# Fitting a minibinder to an AcrR family transcriptional regulator

How can a small helical protein grip a surface that mixes oily side chains with charged ones? Covering nonpolar groups usually pays, but stripping water from a polar group costs energy unless a new partner is supplied. That was the problem facing an 80-residue minibinder against an AcrR family transcriptional regulator.

The target sequence: MTKRMPRAQRRAQLIDIATQKFGEKGFHPTSMENIASAAGITKPVLYQHFASKEDMYVAVIASIGEYLREQIASYSDFGGTTEDRVRAGVTMYFNLMATHRQTMQMFFGKEYISDDVHTEIRRIQDEGALAIAEVFTATRNVERRTALTLGRIFAGSIQSSAHQLADSGPDELHPDALQAAIDETVQLLTYGVMSFQGAPEFDDE

The starting binder: GDDDDDDDVKEAIKAKKIELKQLKKKMKKLIKQLAKQQKKVKDNGGGDDDDKKELRRIYMELMMAYYTYKYVAFKLRKLQ

Predicted structure:
């Protein structure tokens, strides 16, 4: 008797394939048939997992958002100095931009799809900013409102810096240019963080 | 069929595991390179600007490999 793979495992594989196809050609040129063919399944089977191309695209964005939130949540436990923690977060975003450019461009909402899709993308982006706010709550002696504001500022500044580099010509993709952009972003954000008093039980360096 | 579905997911899992193994080997090489460059900087009394720049370059490559590893591991976890 052949054992079926769990539906969640198949859905995760389909998200991976969709990420590749949307990243290669963009949203509009990519069809549900293209993705089903790449997955070795029929279009009806694909629709059992995703009601529409739009729903699948949002699922791709949500997968990246989940990863980002998980990594960000771990930074309050990350050893080292304040600069080390800021560098870890900035480097993570720049790594994704350098190694998964099309995916991160999808996440940043560069291609217009529809107002409903972009509302969902913005919601997912804001969940990342709130994850950063939780790190501020854990590591700085600040009120919750201030942490939320700073989380959004951090997310926006890192996103803008990474996006600016990705839109530049090939020379900005060289390792030296990538490293310089990371160093500049880290320098700015670290000084900003150090301007807030450390939390009473957090060993701040 | 059902067997084809199982084989596709199992192949995706195997591909991710191979990628993680390759990234782990890359990180091990970079860790060794980092240690050698740290010793060079220390032996040269803190090193010159070129030695320090090379140290930062190696560290950056290691961190980039590390975050790629973390992302692939995340994707593998979702498949299992």
């Amino acid at each position: 008797m052949t054992k079926r793979m769990p539906r969640a495992q198949r859905r995760a594989q389909l998200i991976d394939i969709a990420t590749q196809k949307f990243g290669e050609k963009g949203f509009h040129p990519t069809s549900m048939e293209n993705i089903a063919s790449a997955a070795g399944i029929t279009k009806p089977v694909l629709y059992q997992h995703f009601a529409s191309k739009e729903d699948m695209y949002v699922a791709v964005i949500a997968s990246i958002g989940e990863y980002l939130r998980e990594q960000i949540a771990s930074y309050s436990d990350f050893g080292g100095t304040t600069e080390d923690r800021v560098r870890a977060g900035v480097t993570m975003y720049f790594n994704l931009m350098a190694t998964h450019r099309q995916t991160m461009q999808m996440f940043f909402g560069k291609e217009y799809i529809s107002d409903d899709v972009h509302t969902e993308i913005r919601r997912i982006q804001d969940e990342g900013a709130l994850a950063i706010a939780e790190v501020f709550t854990a590591t700085r002696n600040v009120e919750r409102r201030t942490a939320l504001t700073l989380g959004r500022i951090f997310a926006g500044s890192i996103q803008s810096s990474a996006h600016q580099l990705a839109d530049s010509g090939p020379d900005e993709l060289h390792p030296d240019a990538l490293q310089a952009a990371i160093d500049e972003t880290v320098q700015l954000l670290t000084y900003g963080v150090m301007s807030f008093q450390g939390a009473p039980e957090f060993d701040d360096e | 069929g059902d067997d084809d579905d199982d084989d596709d997911v199992k192949e995706a899992i195997k591909a991710k595991k191979i990628e993680l193994k390759q990234l782990k080997k890359k990180m091990k090489k970079l860790i060794k390179q980092l240690a050698k460059q740290q010793k060079k900087v220390k032996d040269n009394g803190g090193g010159d600007d070129d030695d320090k720049k090379e140290l930062r370059r190696i560290y950056m490559e290691l961190m980039m490999a590390y975050y790629t590893y973390k992302y692939v591991a995340f994707k593998l976890r979702k498949l299992q």

Every structure, gain, loss and tie described here was a computational estimate, not a measurement. Each mutant was built from, and compared with, the best binder so far, called the reference. All changes were in the binder.

## 1. Met64→Gln/Thr68→His/Phe74→Asn

On the binder's second helix, Met64 lay against target Asn95 and Leu178, Thr68 hydrogen-bonded to that asparagine, and Phe74 covered target Glu66, Tyr67 and Glu70.

Honestly, the mutant looked like a large step backward in predicted binding. No reliable complex emerged, perhaps because two nonpolar contacts had turned polar together.

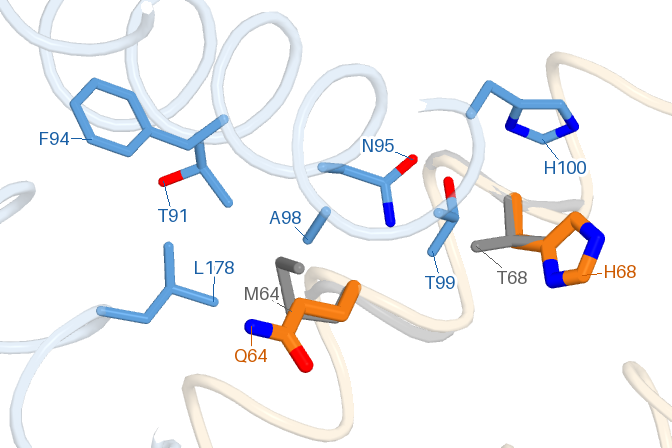
Met64→Gln/Thr68→His overlaid on the reference, with old side chains gray, new ones orange, and target residues, including Asn95 and Leu178, blue. The close-ups each come from a single predicted structure, whose polar contacts are dashed; only those that persist from model to model count as bonds in the text.

## 2. Asp8→Asn/Thr68→Ile/Tyr71→Val

Asp8 only grazed the target, Thr68 bonded to target Asn95, and Tyr71 nestled among target Tyr67, Leu96 and His100.

The computed verdict on this variant: a badly impaired binder. Its placement became uncertain. Valine plausibly lacked the ring's reach, and isoleucine could not replace a hydrogen-bonding hydroxyl.

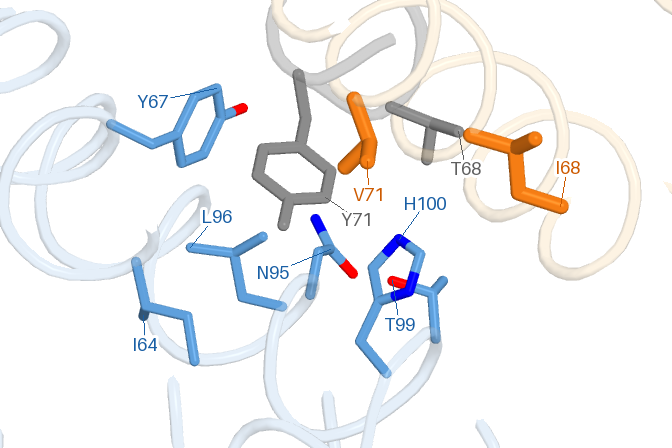
Thr68→Ile/Tyr71→Val near target Tyr67, Asn95, Leu96 and His100.

## 3. Asp5→Glu/Asp6→Leu/Tyr71→Gln

On the first helix, Asp5 formed a salt bridge with target Arg10, and Asp6 bonded to the backbone of target Met5. Tyr71 touched the target's Leu96 patch.

Introducing these changes sharply lowered predicted affinity. No binding geometry was convincing; a flexible amide may have substituted poorly for a broad ring.

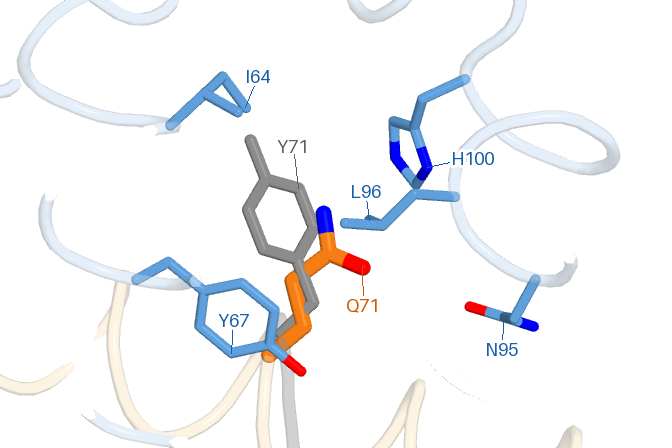
Tyr71→Gln overlaid on the reference, beside target Tyr67, Leu96 and His100.

## 4. Tyr59→His/Phe74→Leu/Arg77→Leu

Tyr59 had no lasting partner, while Phe74 rested on the target helix bearing Glu70, and Arg77 paired with that glutamate.

The modelled affinity, set against the reference, came out far behind. The complex was poorly defined. Leucine kept position 74 oily, so the lost ring, the lost salt bridge or both were possible causes.

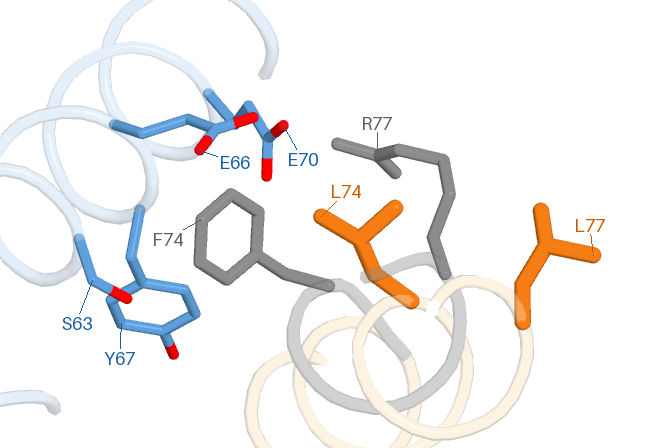
Phe74→Leu/Arg77→Leu facing target Glu66, Tyr67 and Glu70.

## 5. Asp5→Ser/Arg56→Asp/Tyr71→His/Lys78→Arg

Asp5 and Lys78 paired with target Arg10 and Glu66, respectively. Arg56 brushed target Gln179, and Tyr71 met the target's Leu96 patch.

It seemed from the prediction that this mutant bound much less strongly than the reference. It could not be placed reliably. Histidine, though aromatic, was perhaps too small and polar, but the altered charges clouded that reading.

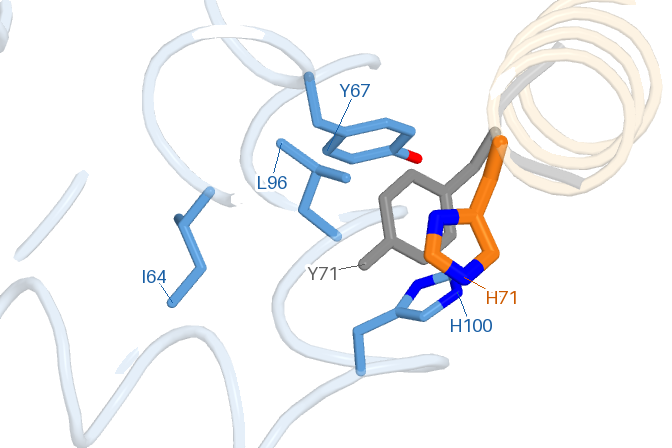
Tyr71→His among target Tyr67, Leu96 and His100.

## 6. Asp2→Gln/Tyr71→Met/Phe74→Arg

Asp2 made a salt bridge to target Arg4, while the binder's rings at 71 and 74 both touched target Tyr67.

Frankly, the prediction looked like a major setback. No credible arrangement appeared, suggesting that long, flexible side chains might not stand in for flat rings.

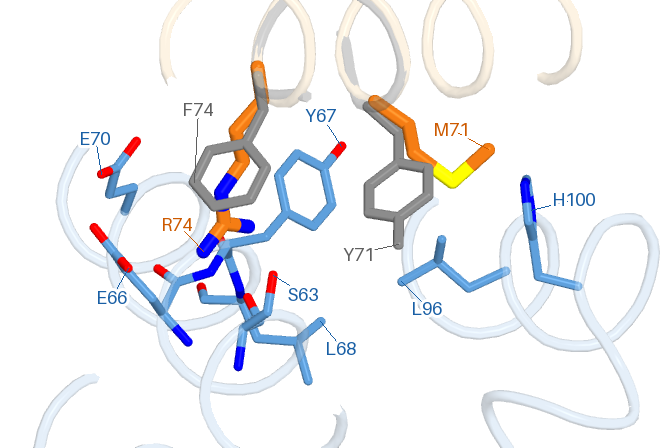
Tyr71→Met/Phe74→Arg overlaid on the reference, around target Tyr67, Glu70 and Leu96.

## 7. Tyr71→Arg/Arg77→Ile/Lys78→Phe/Leu79→Val

Tyr71 contacted target Leu96, Arg77 and Lys78 paired with target Glu70 and Glu66, and Leu79 leaned on target Ala12 and Gln13.

The verdict here was a much weaker predicted binder. Its position was unresolved. Removing salt bridges and putting charge beside a leucine could each have hurt.

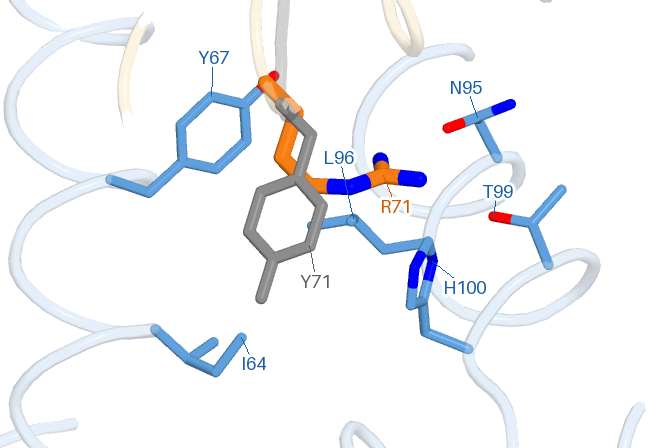
Tyr71→Arg superimposed on the reference, near target Tyr67, Leu96 and His100.

## 8. Met60→Leu/Tyr71→Ala

Met60 lay against target Gln179 and Ile182, while Tyr71 spanned target Tyr67, Leu96 and His100.

Making these changes greatly reduced computed affinity and left no dependable complex. Deleting a ring seemed a likelier cause than exchanging similar nonpolar side chains, although neither was tested alone.

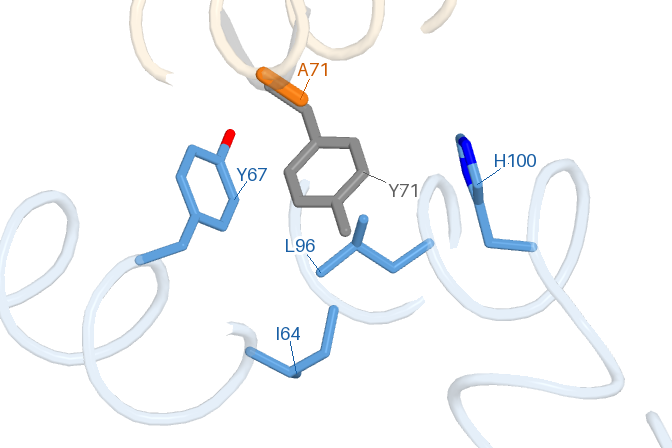
Tyr71→Ala overlaid on the reference, opposite target Tyr67, Leu96 and His100.

## 9. Ala12→Val/Tyr71→Arg

Ala12 made no consistent contact, whereas Tyr71 occupied the target's Leu96 patch.

Against the reference, predicted affinity fell far behind. The binder found no clear placement. With position 12 out of contact, suspicion fell mainly on arginine, whose charge would be costly to bury.

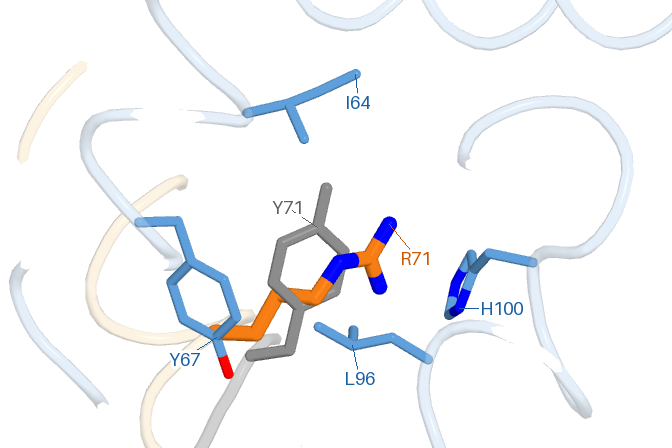
Tyr71→Arg beside target Ile64, Tyr67, Leu96 and His100.

## 10. Asp5→Glu/Asp6→Glu/Met64→Lys/Tyr71→Arg

The two aspartates engaged target Arg10 and Met5, while Met64 and Tyr71 touched target Leu178 and Leu96.

This mutant appeared, by calculation, to bind far more weakly. Its structure with the target was doubtful. The acidic changes were conservative, so the new positive charges facing leucines were more probable culprits.

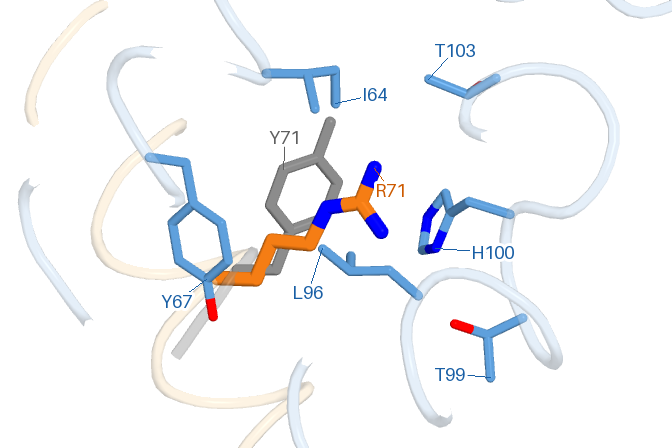
Tyr71→Arg laid over the reference, near target Tyr67, Leu96, His100 and Thr103.

## 11. Asp6→Arg/Arg56→Lys/Met64→Tyr/Tyr67→Phe

Asp6 bonded to target Met5, Arg56 skimmed target Gln179, and Met64 touched target Asn95 and Leu178. The binder's own Tyr67 bonded to the backbone of target Ala88 and covered target Thr91, Met92 and Asn95.

Honestly, the prediction looked like a wash, and the reference stayed. Arg6 bonded to the backbone of target Lys3, Lys56 paired with target Asp176, and Tyr64 extended onto target Ala98 and Thr99. Phe67 lost target Ala88 and Thr68 lost its bond to target Asn95, so gains and losses possibly cancelled.

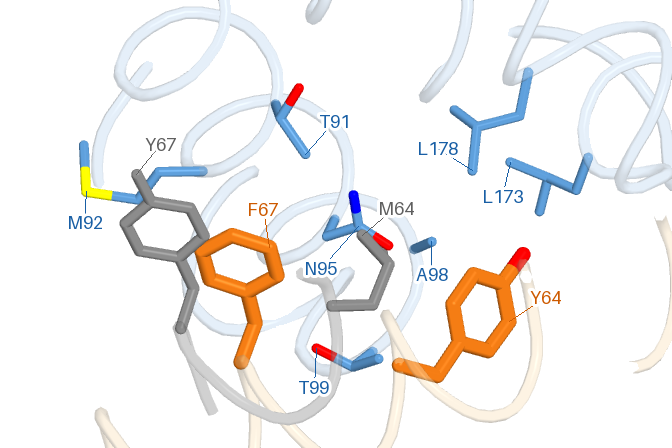
Met64→Tyr/Tyr67→Phe against target Met92, Asn95, Thr99 and Leu178.

## 12. Asp2→Asn/Asp6→Val

Asp2 paired with target Arg4, and Asp6 bonded to the target backbone at Met5.

The computed verdict: an equivalent binder, which was not kept. Asn2 lost steady contact, and Val6 touched target Lys3. The original polar contacts near the chain ends apparently contributed little.

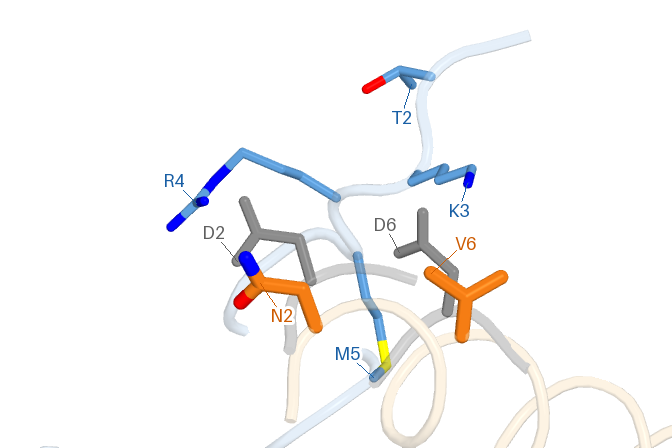
Asp2→Asn/Asp6→Val alongside target Lys3, Arg4 and Met5.

## 13. Tyr67→Glu/Val72→Thr

Binder Tyr67 lay along the target helix from Ala88 to Asn95; Val72 had no regular partner.

Introducing this pair raised predicted affinity, and the mutant became the reference. Glu67 lay against target Met92, Asn95 and Leu96, while Thr72 remained out of contact. Elsewhere, binder Arg56 paired with target Asp176, and binder Arg57 and Met60 reached target Pro175, although hydrogen bonds to target Asn95 disappeared. Removing the bulky ring may have let the helix settle differently.

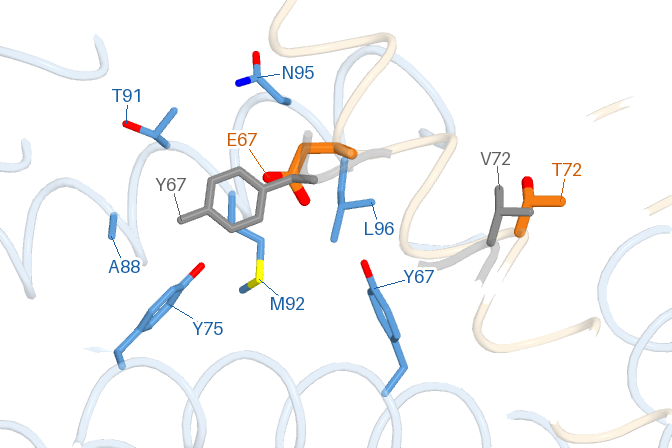
Tyr67→Glu/Val72→Thr with target Met92, Asn95 and Leu96.

## 14. Met60→Gln/Tyr71→Phe/Lys75→Arg

Met60 now touched target Pro175 and Leu178. Tyr71 met target Tyr67, His100 and Thr103, its backbone bonding to that tyrosine, and Lys75 paired with target Asp16.

The modelled affinity came out ahead of the reference, and all three changes were carried forward. Gln60 added a hydrogen bond to target Asn95, Phe71 regained target Leu96, and Arg75 kept the salt bridge while bonding to target Thr19 and Ser63. Retaining the ring while adding polar partners plausibly helped, though no single change could claim credit.

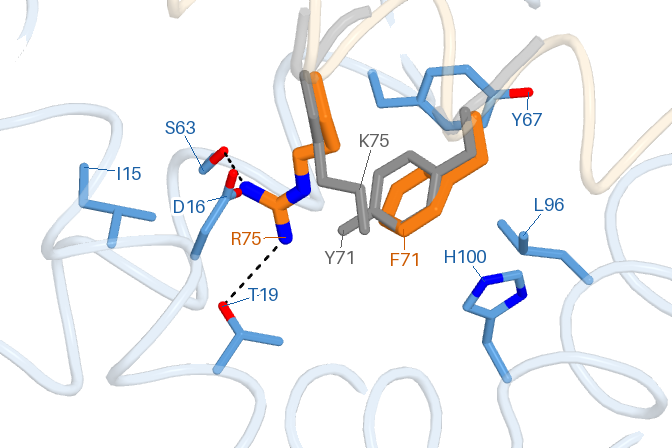
Tyr71→Phe/Lys75→Arg with target Asp16, Thr19, Ser63, Tyr67 and Leu96.

## 15. Val9→Ile/Ala12→Leu/Ala15→Lys/Thr68→Ser

Val9 touched target Gln9, Thr68 rested on target His100, and neither alanine held a steady contact.

It seemed that this mutant bound more strongly in the model, so it became the reference. Ile9 spread across target Met5, Gln9 and Gln13, Leu12 reached target Asp16, and Ser68 bonded to target Thr99; Lys15 stayed free. Larger side chains probably filled space along the first helix, although Arg75 lost its bonds to target Thr19 and Ser63.

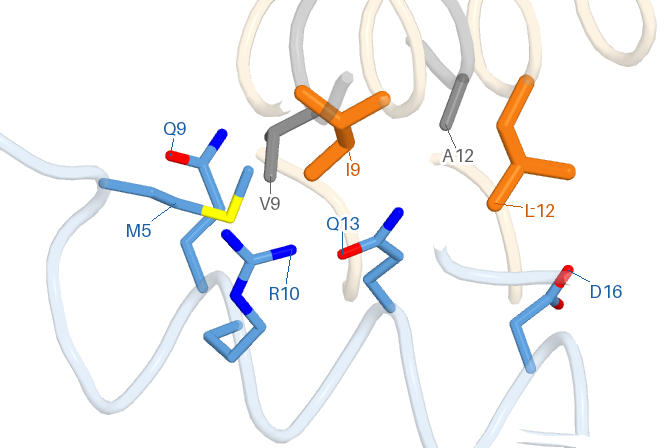
Val9→Ile/Ala12→Leu facing target Met5, Gln9, Gln13 and Asp16.

## 16. Lys53→Ser/Lys70→Leu/Phe74→Ala

Lys53 scarcely reached target Asp176. Lys70 lay on target Tyr67 and bonded to target Gln71, while Phe74 covered target Glu66, Tyr67 and Glu70.

Candidly, the prediction looked like a long step backward, and the changes were dropped. No trustworthy complex remained, perhaps because a ring and a hydrogen bond had gone from the same patch.

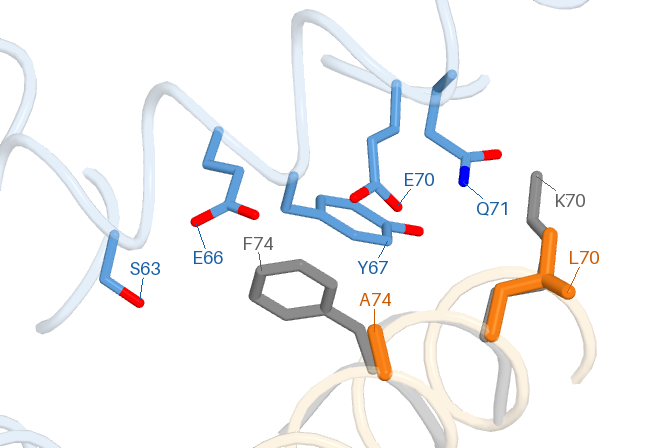
Lys70→Leu/Phe74→Ala overlaid on the reference, near target Tyr67, Glu70 and Gln71.

## 17. Glu61→Gln/Glu67→Ile/Leu79→Ala

Glu61 touched target Pro175, and Leu79 met target Ala12 and Gln13. Glu67 hydrogen-bonded to target Tyr67 and lay against target Met92, Asn95 and Leu96.

The predicted verdict: a severely impaired binder, also set aside. Ile67 lost the hydrogen bond and target Met92, Ala79 lost target Ala12 while gaining a backbone bond to target Gln13, and Gln61 only brushed target Pro175. Binder Asp5 also parted from target Arg10. These scattered losses probably added up.

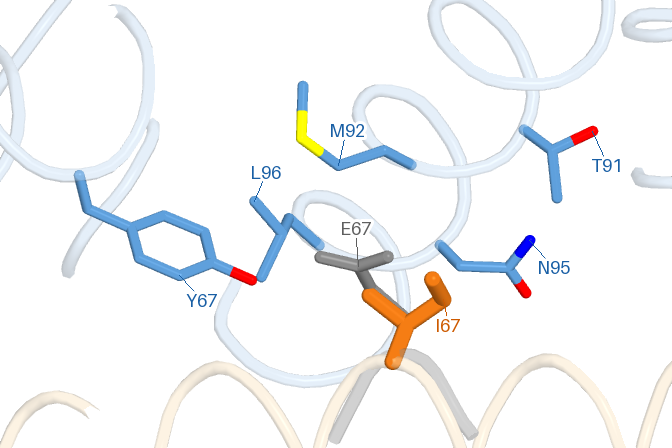
Glu67→Ile among target Tyr67, Met92, Asn95 and Leu96.

## What the predictions favored

The best design was mutant 15, which also carried the changes from mutants 13 and 14. It was predicted to bind far better than the start, with a confidently modelled interface.

Its sequence: GDDDDDDDIKELIKKKKIELKQLKKKMKKLIKQLAKQQKKVKDNGGGDDDDKKELRRIYQELMMAYESYKFTAFRLRKLQ

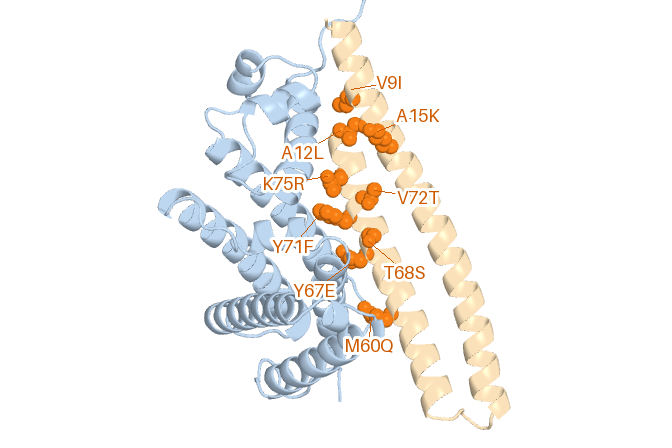
The final complex, with the target pale blue, the binder pale orange, and side chains that differ from the start as orange spheres.

Because changes always came in groups, preferences at single positions remained inferences. The clearest was for six-membered aromatic rings at binder positions 71 and 74, both against target Tyr67. Tyrosine or phenylalanine served at 71, while every other replacement there, and every replacement of Phe74, accompanied a large predicted loss.

Nearby, the predictions favored hydrogen-bonding side chains: binder Gln60, Glu67, Ser68 and Lys70, facing target Asn95, Tyr67, Thr99 and Gln71, respectively. They favored sizeable nonpolar side chains at binder positions 9, 12, 64 and 79, with tyrosine also tolerated at 64. Complementary charges completed the interface, with binder Asp5 opposite target Arg10, and binder Lys16, Arg75, Arg77 and Lys78 facing the target's acidic Asp16, Glu70 and Glu66.

The predictions argued against glutamine or lysine at binder position 64, isoleucine at 67, oily replacements for the salt bridge at 77 and, above all, giving up either aromatic ring.